Antibody side chains at an acidic patch of a clostridial DUF3791 protein

A lysine near the end of a helix stood out on an otherwise largely acidic patch of the target, a DUF3791 domain-containing protein from Clostridium. The binder was an antibody Fv, whose heavy (HC) and light (LC) chains are each numbered sequentially here. All structures and changes in binding came from computer prediction rather than experiment.

Target sequence: MTNKYSYKGQDITLDIIMKVEKIISIICEKTGETFEEVLKKFYKSNTYKALQNTESVLWAESSQYIVDELFREWESK

Starting Fv: VH: EVHLLESGGNLVQPGGSLRLSCAASGFTLSKYVMSWVRQAPGKGLEWVSGVSASGGRTDYADAVKGRFTITRDNSKNTLYLQMNSLRAEDTAIYYCAKSGRGSQWGYPASWGQGTLVTVSS VL: DIQMTQSPSSLSASVGDRVTITCQASQDVSNYLAWYQQKPGKAPELRIYDASNLHTGVPSRFSGSGSGTDFTFTISSLQPEDIATYYCQQKRRLRSTFGPGTKVDIK

Predicted structure:
């Protein structure tokens, strides 16, 4: 993982890494899909793109809030 | 709007087989986790089997593993439960259930009326 | 499989009473727990999901709390239409276990 993330001069890379791991875990537990399937779908999502854009401040929301946004995004397709 | 209709319940002898059907309407079956839950007369609920929305994952309660197979036919919007090597303890009303949306994913949220399976000699 | 227990197995209460039902899991299930109401001759109905969230259309007198192994379901003011058997359910991935049920009656 080569990504670095900062917000207002603060390094939030670990916060984002931990958030991603928890999001994937929650989705796996709710859907029963494999880690690999969830990871592939998650990395293609607009919600993940927003999470990577630190100015969105989405990384500050709870993991469950972000999971709910992902389900809304995937249900609308 | 959402409707689930189970059928195929019958009286069978121990060692016999049955195939249950669950016809779904008002939603696309392959978009949700689908499950079978049974209830023996006068007893509590028992989860039997489930299939992921992708269809790539299935799982079974220990009591039925190796004997029951969950499948679905997306062209008919129908879920199936093939039950082999039936035993007296498999006697129950069998419900088909659809998962909820959003954060309710995976929880049985919409249920059919059930179909009765009786295993007796 | 994870084992689930419920207390009490049955109860009788008056209209307007606060009713509390507990559910215990044999191991940590985080907050992946739901509560169902089943009236005689009917299929179960989801009331609470993820331990504390009300399912759509469920009256606010129903609530849930807990995480890990200990969970509570509460009806703040029992109504005649709440006569039913209540089940907790843990779910991890596709596998699931229901509790044995709690029968709630009116005195």
């Amino acid at each position: 993982m080569t990504n670095k993330y900062s917000y207002k001069g603060q390094d939030i890379t670990l916060d984002i890494i931990m958030k991603v791991e928890k999001i994937i875990s929650i989705i796996c537990e709710k859907t029963g899909e494999t880690f690999e399937e969830v990871l592939k779908k998650f990395y293609k999502s607009n919600t993940y793109k927003a999470l990577q854009n630190t100015e969105s401040v989405l990384w500050a929301e709870s993991s469950q809030y972000i999971v709910d946004e992902l389900f809304r995004e995937w249900e609308s397709k | 709007e959402v409707h689930l209709l189970e059928s195929g319940g019958n009286l069978v002898q121990p060692g016999g087989s049955l195939r249950l059907s669950c016809a779904a309407s008002g939603f696309t079956l392959s978009k949700y986790v689908m499950s079978w839950v049974r209830q023996a007369p006068g007893k509590g609920l028992e989860w039997v089997s489930g299939v992921s929305a992708s269809g790539g994952r299935t799982d079974y309660a220990d009591a039925v593993k190796g004997r029951f197979t969950i499948t679905r036919d997306n062209s008919k919007n129908t879920l199936y439960l093939q039950m082999n090597s039936l035993r007296a303890e498999d006697t129950a009303i069998y419900y088909c259930a659809k998962s909820g949306r959003g954060s309710q994913w995976g929880y049985p949220a919409s249920w059919g009326q059930g179909t009765l399976v009786t295993v007796s000699s | 499989d994870i084992q689930m227990t419920q207390s009490p197995s049955s109860l009788s209460a008056s209209v307007g009473d606060r009713v509390t039902i507990t559910c215990q899991a044999s191991q940590d299930v985080s907050n992946y727990l739901a509560w169902y109401q089943q009236k005689p001759g009917k299929a179960p109905e989801l009331r609470i999901y993820d331990a504390s969230n009300l399912h759509t259309g469920v009256p606010s007198r129903f609530s849930g709390s807990g995480s890990g192994t200990d969970f509570t379901f509460t009806i703040s003011s029992l109504q005649p239409e709440d006569i039913a058997t209540y089940y907790c359910q843990q779910k991890r991935r596709l596998r699931s276990t229901f509790g044995p049920g709690t029968k709630v009656d009116i005195k």

Each round was compared with the parent, the best design up to that point. Residues without an HC or LC label belong to the target.

The first round made the swap HC Ser103Thr in CDR-H3, where the serine formed a backbone hydrogen bond with Lys30. The change was predicted to be neutral, and the parent was kept. Threonine preserved the bond and leaned on Asp68, to no evident benefit.

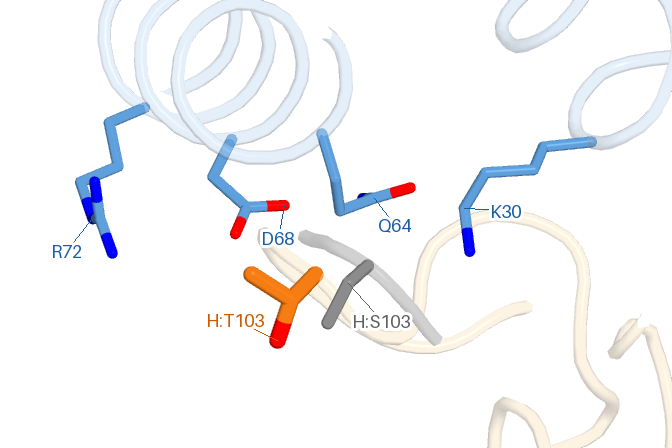
HC Ser103Thr near Lys30, Gln64, Asp68 and Arg72, with the old side chain gray, the new one orange and target residues blue. These views use one predicted model apiece and draw its polar contacts as dashes; the description keeps to bonds found in a majority of the models.

Round 2 tried HC Ser103Thr/LC Lys91Arg, the latter replacing a CDR-L3 lysine bonded to the Lys30 backbone. Predicted affinity fell, and the complex could not be modelled reliably. Since the threonine alone had been harmless, the bulkier arginine was the likelier cause.

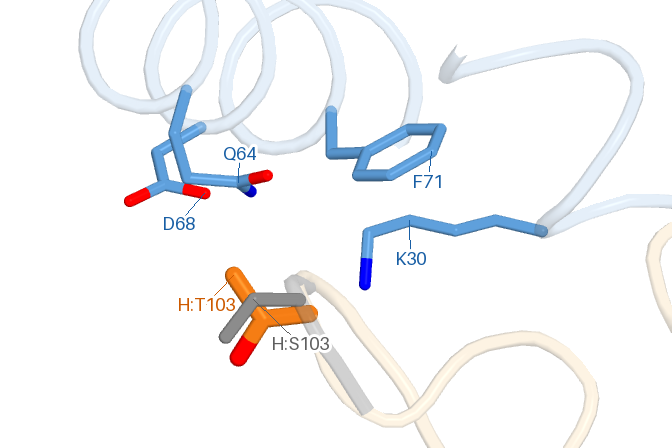
HC Ser103Thr with Lys30, Gln64, Asp68 and Phe71.

In round 3, HC Ser52Thr/LC Lys91Glu/LC Arg93Lys altered that lysine, a CDR-H2 serine grazing Thr31 and Glu33, and an arginine holding Glu29 through both backbone and salt bridge. The modelled interaction became much weaker, with no dependable pose. A glutamate near Glu29 may have been repelled, but the swaps could not be separated.

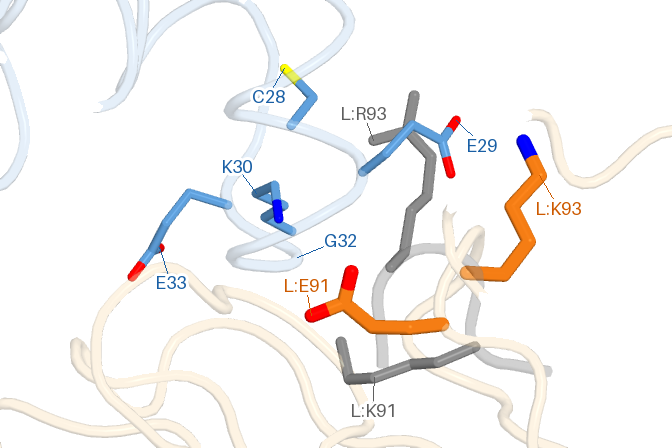
LC Arg93Lys and LC Lys91Glu, laid onto the parent's pose, with Cys28, Glu29, Lys30, Gly32 and Glu33.

Round 4 introduced HC Arg57His in CDR-H2, where the arginine rested against Thr34. This was predicted to strengthen binding, and the variant became the parent. Histidine lay against Glu33 and Glu37 and hydrogen-bonded to the latter, suggesting that a shorter polar group reached these carboxylates better. Elsewhere, HC Lys31 and HC Tyr32 engaged Glu75, while LC Arg93 lost its salt bridge.

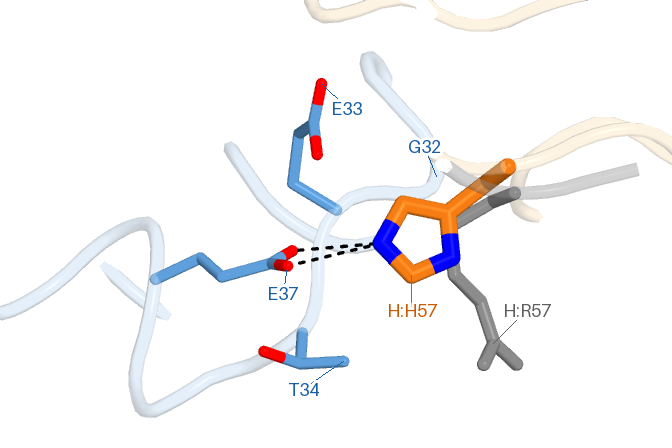
HC Arg57His with Gly32, Glu33, Thr34 and Glu37.

Round 5 combined HC His57Asn/HC Trp105Tyr/LC Asn53Arg. Besides the new histidine, it replaced a CDR-H3 tryptophan lying against Lys30, Thr31, Phe71 and Glu75, and a CDR-L2 asparagine with no lasting contact. Predicted affinity rose sharply, and all three swaps were carried forward. HC Asn57 hydrogen-bonded to Glu33 and Glu37, HC Tyr105 sat on Thr31 and Phe71, and LC Arg53 formed a salt bridge with Asp68. HC Ser52 and HC Ala53 also closed on Glu33, although HC Arg101 lost its salt bridge to Glu75. Any of the swaps could have contributed.

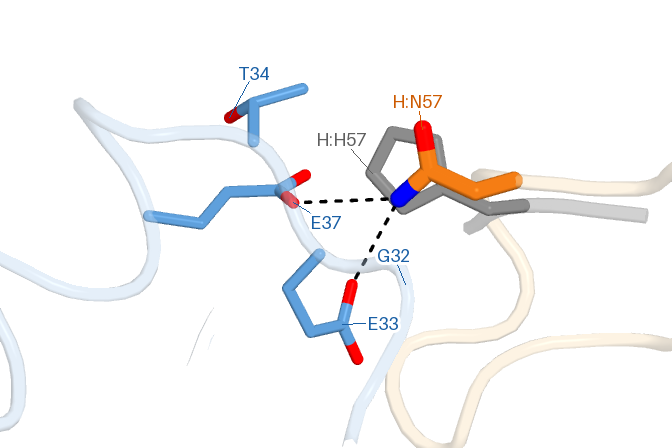
HC His57Asn with Gly32, Glu33, Thr34 and Glu37.

HC Gly106Arg, in round 6, replaced a CDR-H3 glycine that just brushed Lys30. It was predicted to be strongly deleterious, and no trustworthy pose emerged. A long cation probably fitted poorly beside the lysine, or the loop needed glycine's flexibility.

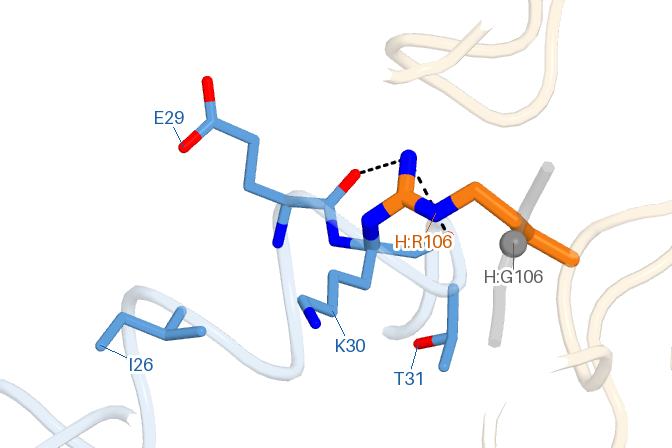
HC Gly106Arg with Ile26, Glu29, Lys30 and Thr31.

Round 7 tested HC Arg101Phe/LC Asp50Ile, at a CDR-H3 arginine resting on Glu75 and a CDR-L2 aspartate salt-bridged to Lys30. The modelled interaction weakened. Phenylalanine still met Glu75, but isoleucine only skimmed Lys30 and Gln64, and LC Tyr32 lost its hold on Lys30. Removing the lysine's charge partner was a plausible cause, though it was not tested alone.

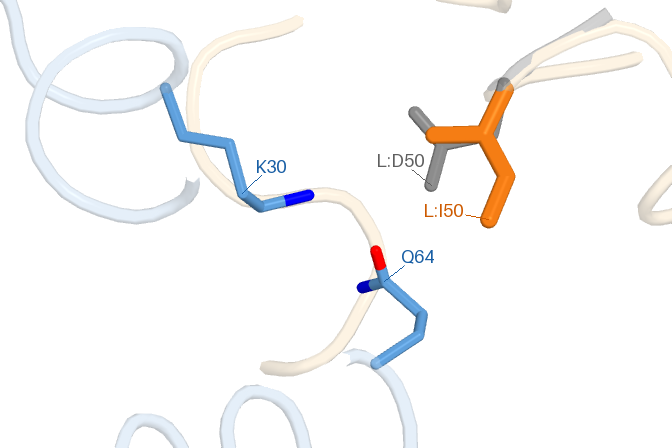
LC Asp50Ile with Lys30 and Gln64.

Round 8 changed the CDR1 tyrosine of each chain with HC Tyr32His/LC Tyr32Lys. The HC ring lightly touched Glu75, and the LC ring lay across Glu29 and Lys30. Predicted affinity dropped steeply. Neither replacement kept a stable contact, and the salt bridges from LC Asp50 to Lys30 and LC Arg92 to Glu29 disappeared. The LC ring may have supported these neighboring pairs.

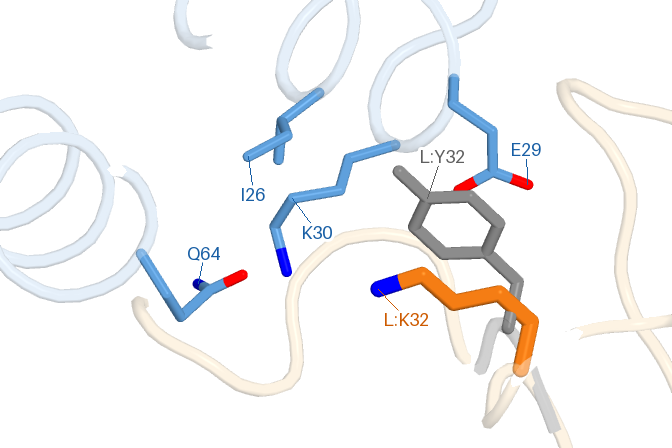
LC Tyr32Lys with Ile26, Glu29, Lys30 and Gln64.

In round 9, HC Asn57Asp/HC Gly102Leu/HC Tyr105Asn replaced the asparagine bridging Glu33 and Glu37, a glycine whose backbone bonded to Glu75, and the ring on Thr31 and Phe71. The combination was predicted to weaken binding greatly. Leucine kept the backbone bond and reached Phe71 and Trp74, but the aspartate abandoned both glutamates and HC Asn105 touched only Lys30. Charge repulsion and the missing ring probably outweighed the added packing.

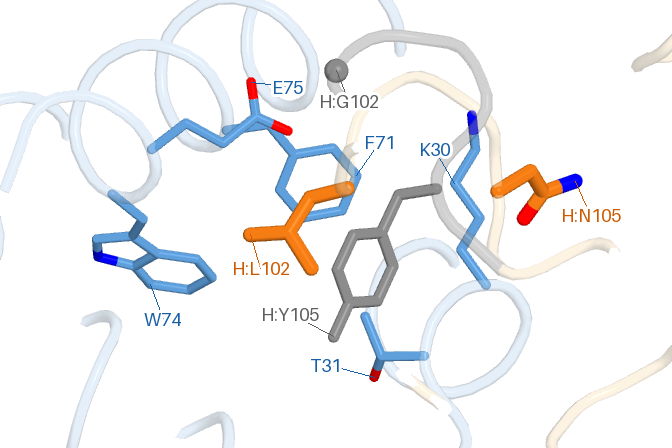
HC Gly102Leu and HC Tyr105Asn, with the parent laid onto the new pose, near Lys30, Thr31, Phe71, Trp74 and Glu75.

Round 10 made the swap HC Ser52Arg, at a serine now nestled against Glu33 and hydrogen-bonded to it. The modelled interaction grew far weaker. Arginine gained a salt bridge with Glu37, but HC Ala53 and HC Ser54 lost their bonds to Glu33. Its bulk apparently disrupted the CDR-H2 cradle around that glutamate, despite the complementary charge.

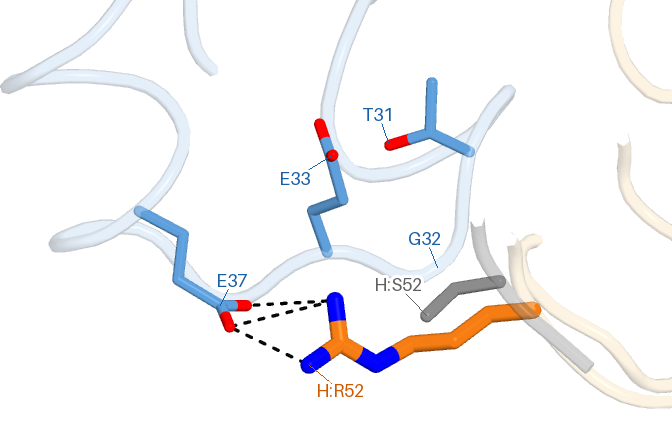
HC Ser52Arg with Thr31, Gly32, Glu33 and Glu37.

HC Arg101Ala/HC Ser103Ile followed in round 11, replacing the arginine against Glu75 and the serine whose backbone bonded to Lys30. The pair was predicted to be beneficial and defined the new parent. Alanine still touched Glu75, which HC Tyr32 now contacted and hydrogen-bonded, while isoleucine traded the Lys30 bond for packing against Asp68 and Arg72. Room for the tyrosine and better coverage of the helix were both possible explanations.

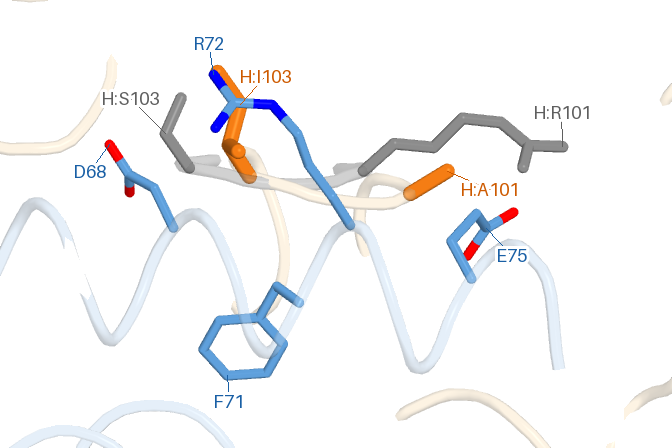
HC Ser103Ile and HC Arg101Ala with Asp68, Phe71, Arg72 and Glu75.

Round 12 applied HC Ser52Asp/HC Ala101Tyr/LC Leu94Lys to residues touching Glu33, Glu75 and Gly32, respectively. Predicted affinity fell heavily, and the Fv could not be placed with confidence. An aspartate facing Glu33 was a natural suspect, although the other swaps may have shared the blame.

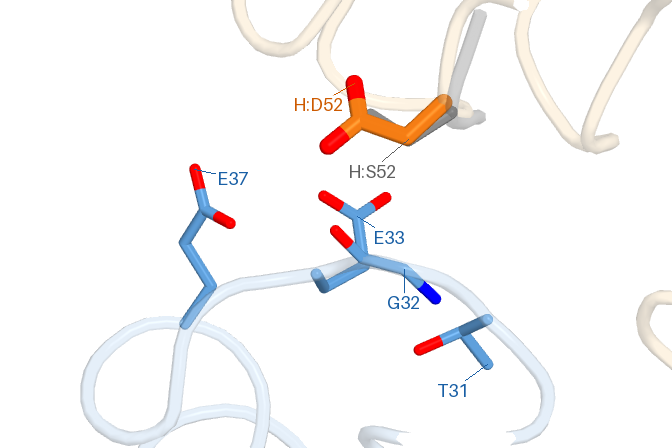
HC Ser52Asp, laid onto the parent's pose, with Thr31, Gly32, Glu33 and Glu37.

In round 13, HC Tyr105Trp restored the original ring where tyrosine sat on Thr31 and Phe71. This was predicted to be highly deleterious. Tryptophan touched the same residues, yet HC Tyr32 lost Glu75 and HC Ser52 no longer packed against Glu33. The larger ring seemed to displace the other HC loops, which suggested that the tyrosine had contributed in round 5.

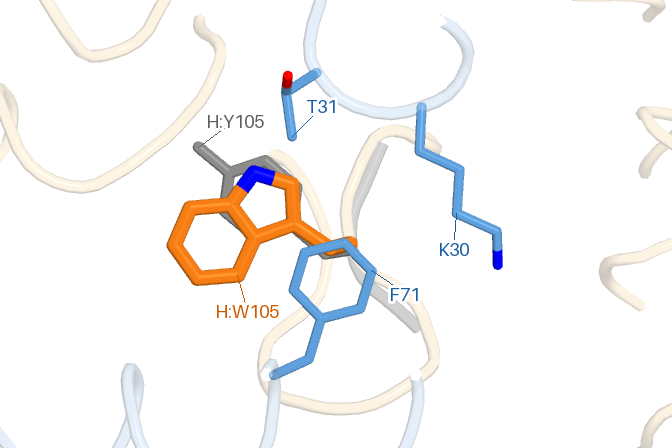
HC Tyr105Trp with Lys30, Thr31 and Phe71.

Round 14 examined HC Val33Ser/HC Asn57Thr/HC Ile103Trp, changing a CDR-H1 valine on Thr31, the asparagine between Glu33 and Glu37, and the isoleucine on Asp68 and Arg72. The modelled interaction was much weaker. Tryptophan spread across Ile26, Gln64, Val67, Asp68 and Phe71, but serine scarcely reached Thr31 and threonine bonded to the Gly32 backbone instead of the glutamates. HC Tyr32 also left Glu75, and HC Tyr105 left Phe71. Broad new packing apparently could not offset these losses.

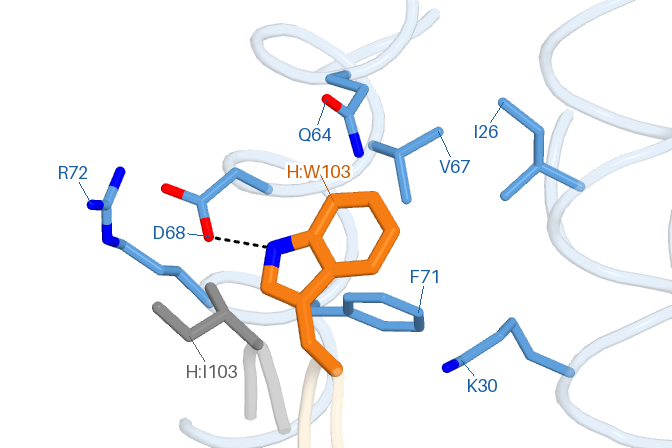
HC Ile103Trp with Ile26, Lys30, Gln64, Val67, Asp68, Phe71 and Arg72.

LC Leu94Met, in round 15, exchanged the CDR-L3 leucine lying on Gly32. Predicted affinity declined. Methionine kept that contact, but LC Arg92 and LC Arg93 loosened their grip on Glu29, so the branched leucine may have seated the loop better.

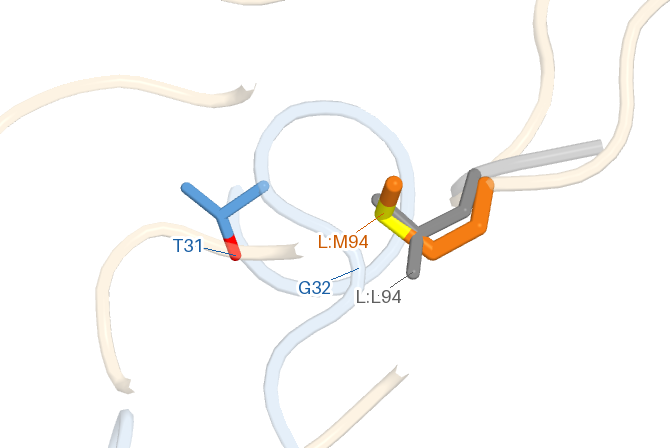
LC Leu94Met with Thr31 and Gly32.

Round 16 tested HC Ala101Tyr by itself, at the alanine beside Glu75. The swap was predicted to weaken binding. Tyrosine touched the same glutamate, and the contacts offered no explanation for the decline.

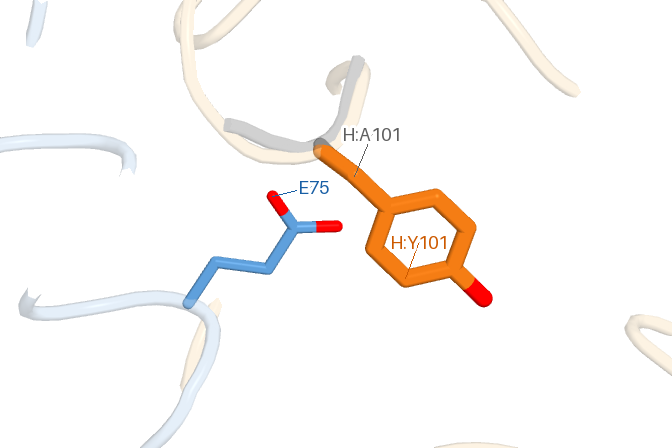
HC Ala101Tyr with Glu75.

The best design was therefore that of round 11, carrying HC Arg57Asn/HC Arg101Ala/HC Ser103Ile/HC Trp105Tyr/LC Asn53Arg. Its interface was modelled with confidence, and its predicted binding was far stronger than that of the starting Fv.

Best design: VH: EVHLLESGGNLVQPGGSLRLSCAASGFTLSKYVMSWVRQAPGKGLEWVSGVSASGGNTDYADAVKGRFTITRDNSKNTLYLQMNSLRAEDTAIYYCAKSGAGIQYGYPASWGQGTLVTVSS VL: DIQMTQSPSSLSASVGDRVTITCQASQDVSNYLAWYQQKPGKAPELRIYDASRLHTGVPSRFSGSGSGTDFTFTISSLQPEDIATYYCQQKRRLRSTFGPGTKVDIK

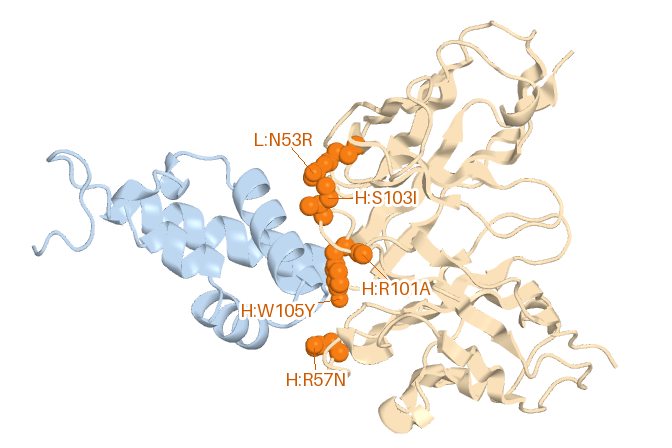
The whole complex, with the target pale blue, the binder pale orange and side chains that differ from the start as orange spheres.

Overall, the predictions favored compact, neutral hydrogen-bonding groups around Glu33 and Glu37, supplied by HC Ser52, HC Ser54 and HC Asn57. On Thr31 and Phe71 they favored tyrosine over tryptophan at HC 105, with HC Val33 alongside. Glu75 was held by HC Tyr32 and the HC Gly102 backbone, with alanine preferred to tyrosine at HC 101, and HC Ile103 covered Asp68 and Arg72. The LC provided the charge pairs: LC Asp50 with Lys30, LC Arg92 with Glu29, and LC Arg53 with Asp68, despite that arginine's closeness to Lys30. LC Tyr32, LC Arg93 and LC Leu94 completed the grip on the stretch from Glu29 to Gly32. The predictions disfavored arginine at HC 52 and HC 106 and, less certainly because the swaps came in groups, acids facing the glutamates, changes to LC Lys91 and loss of the charge partner for Lys30.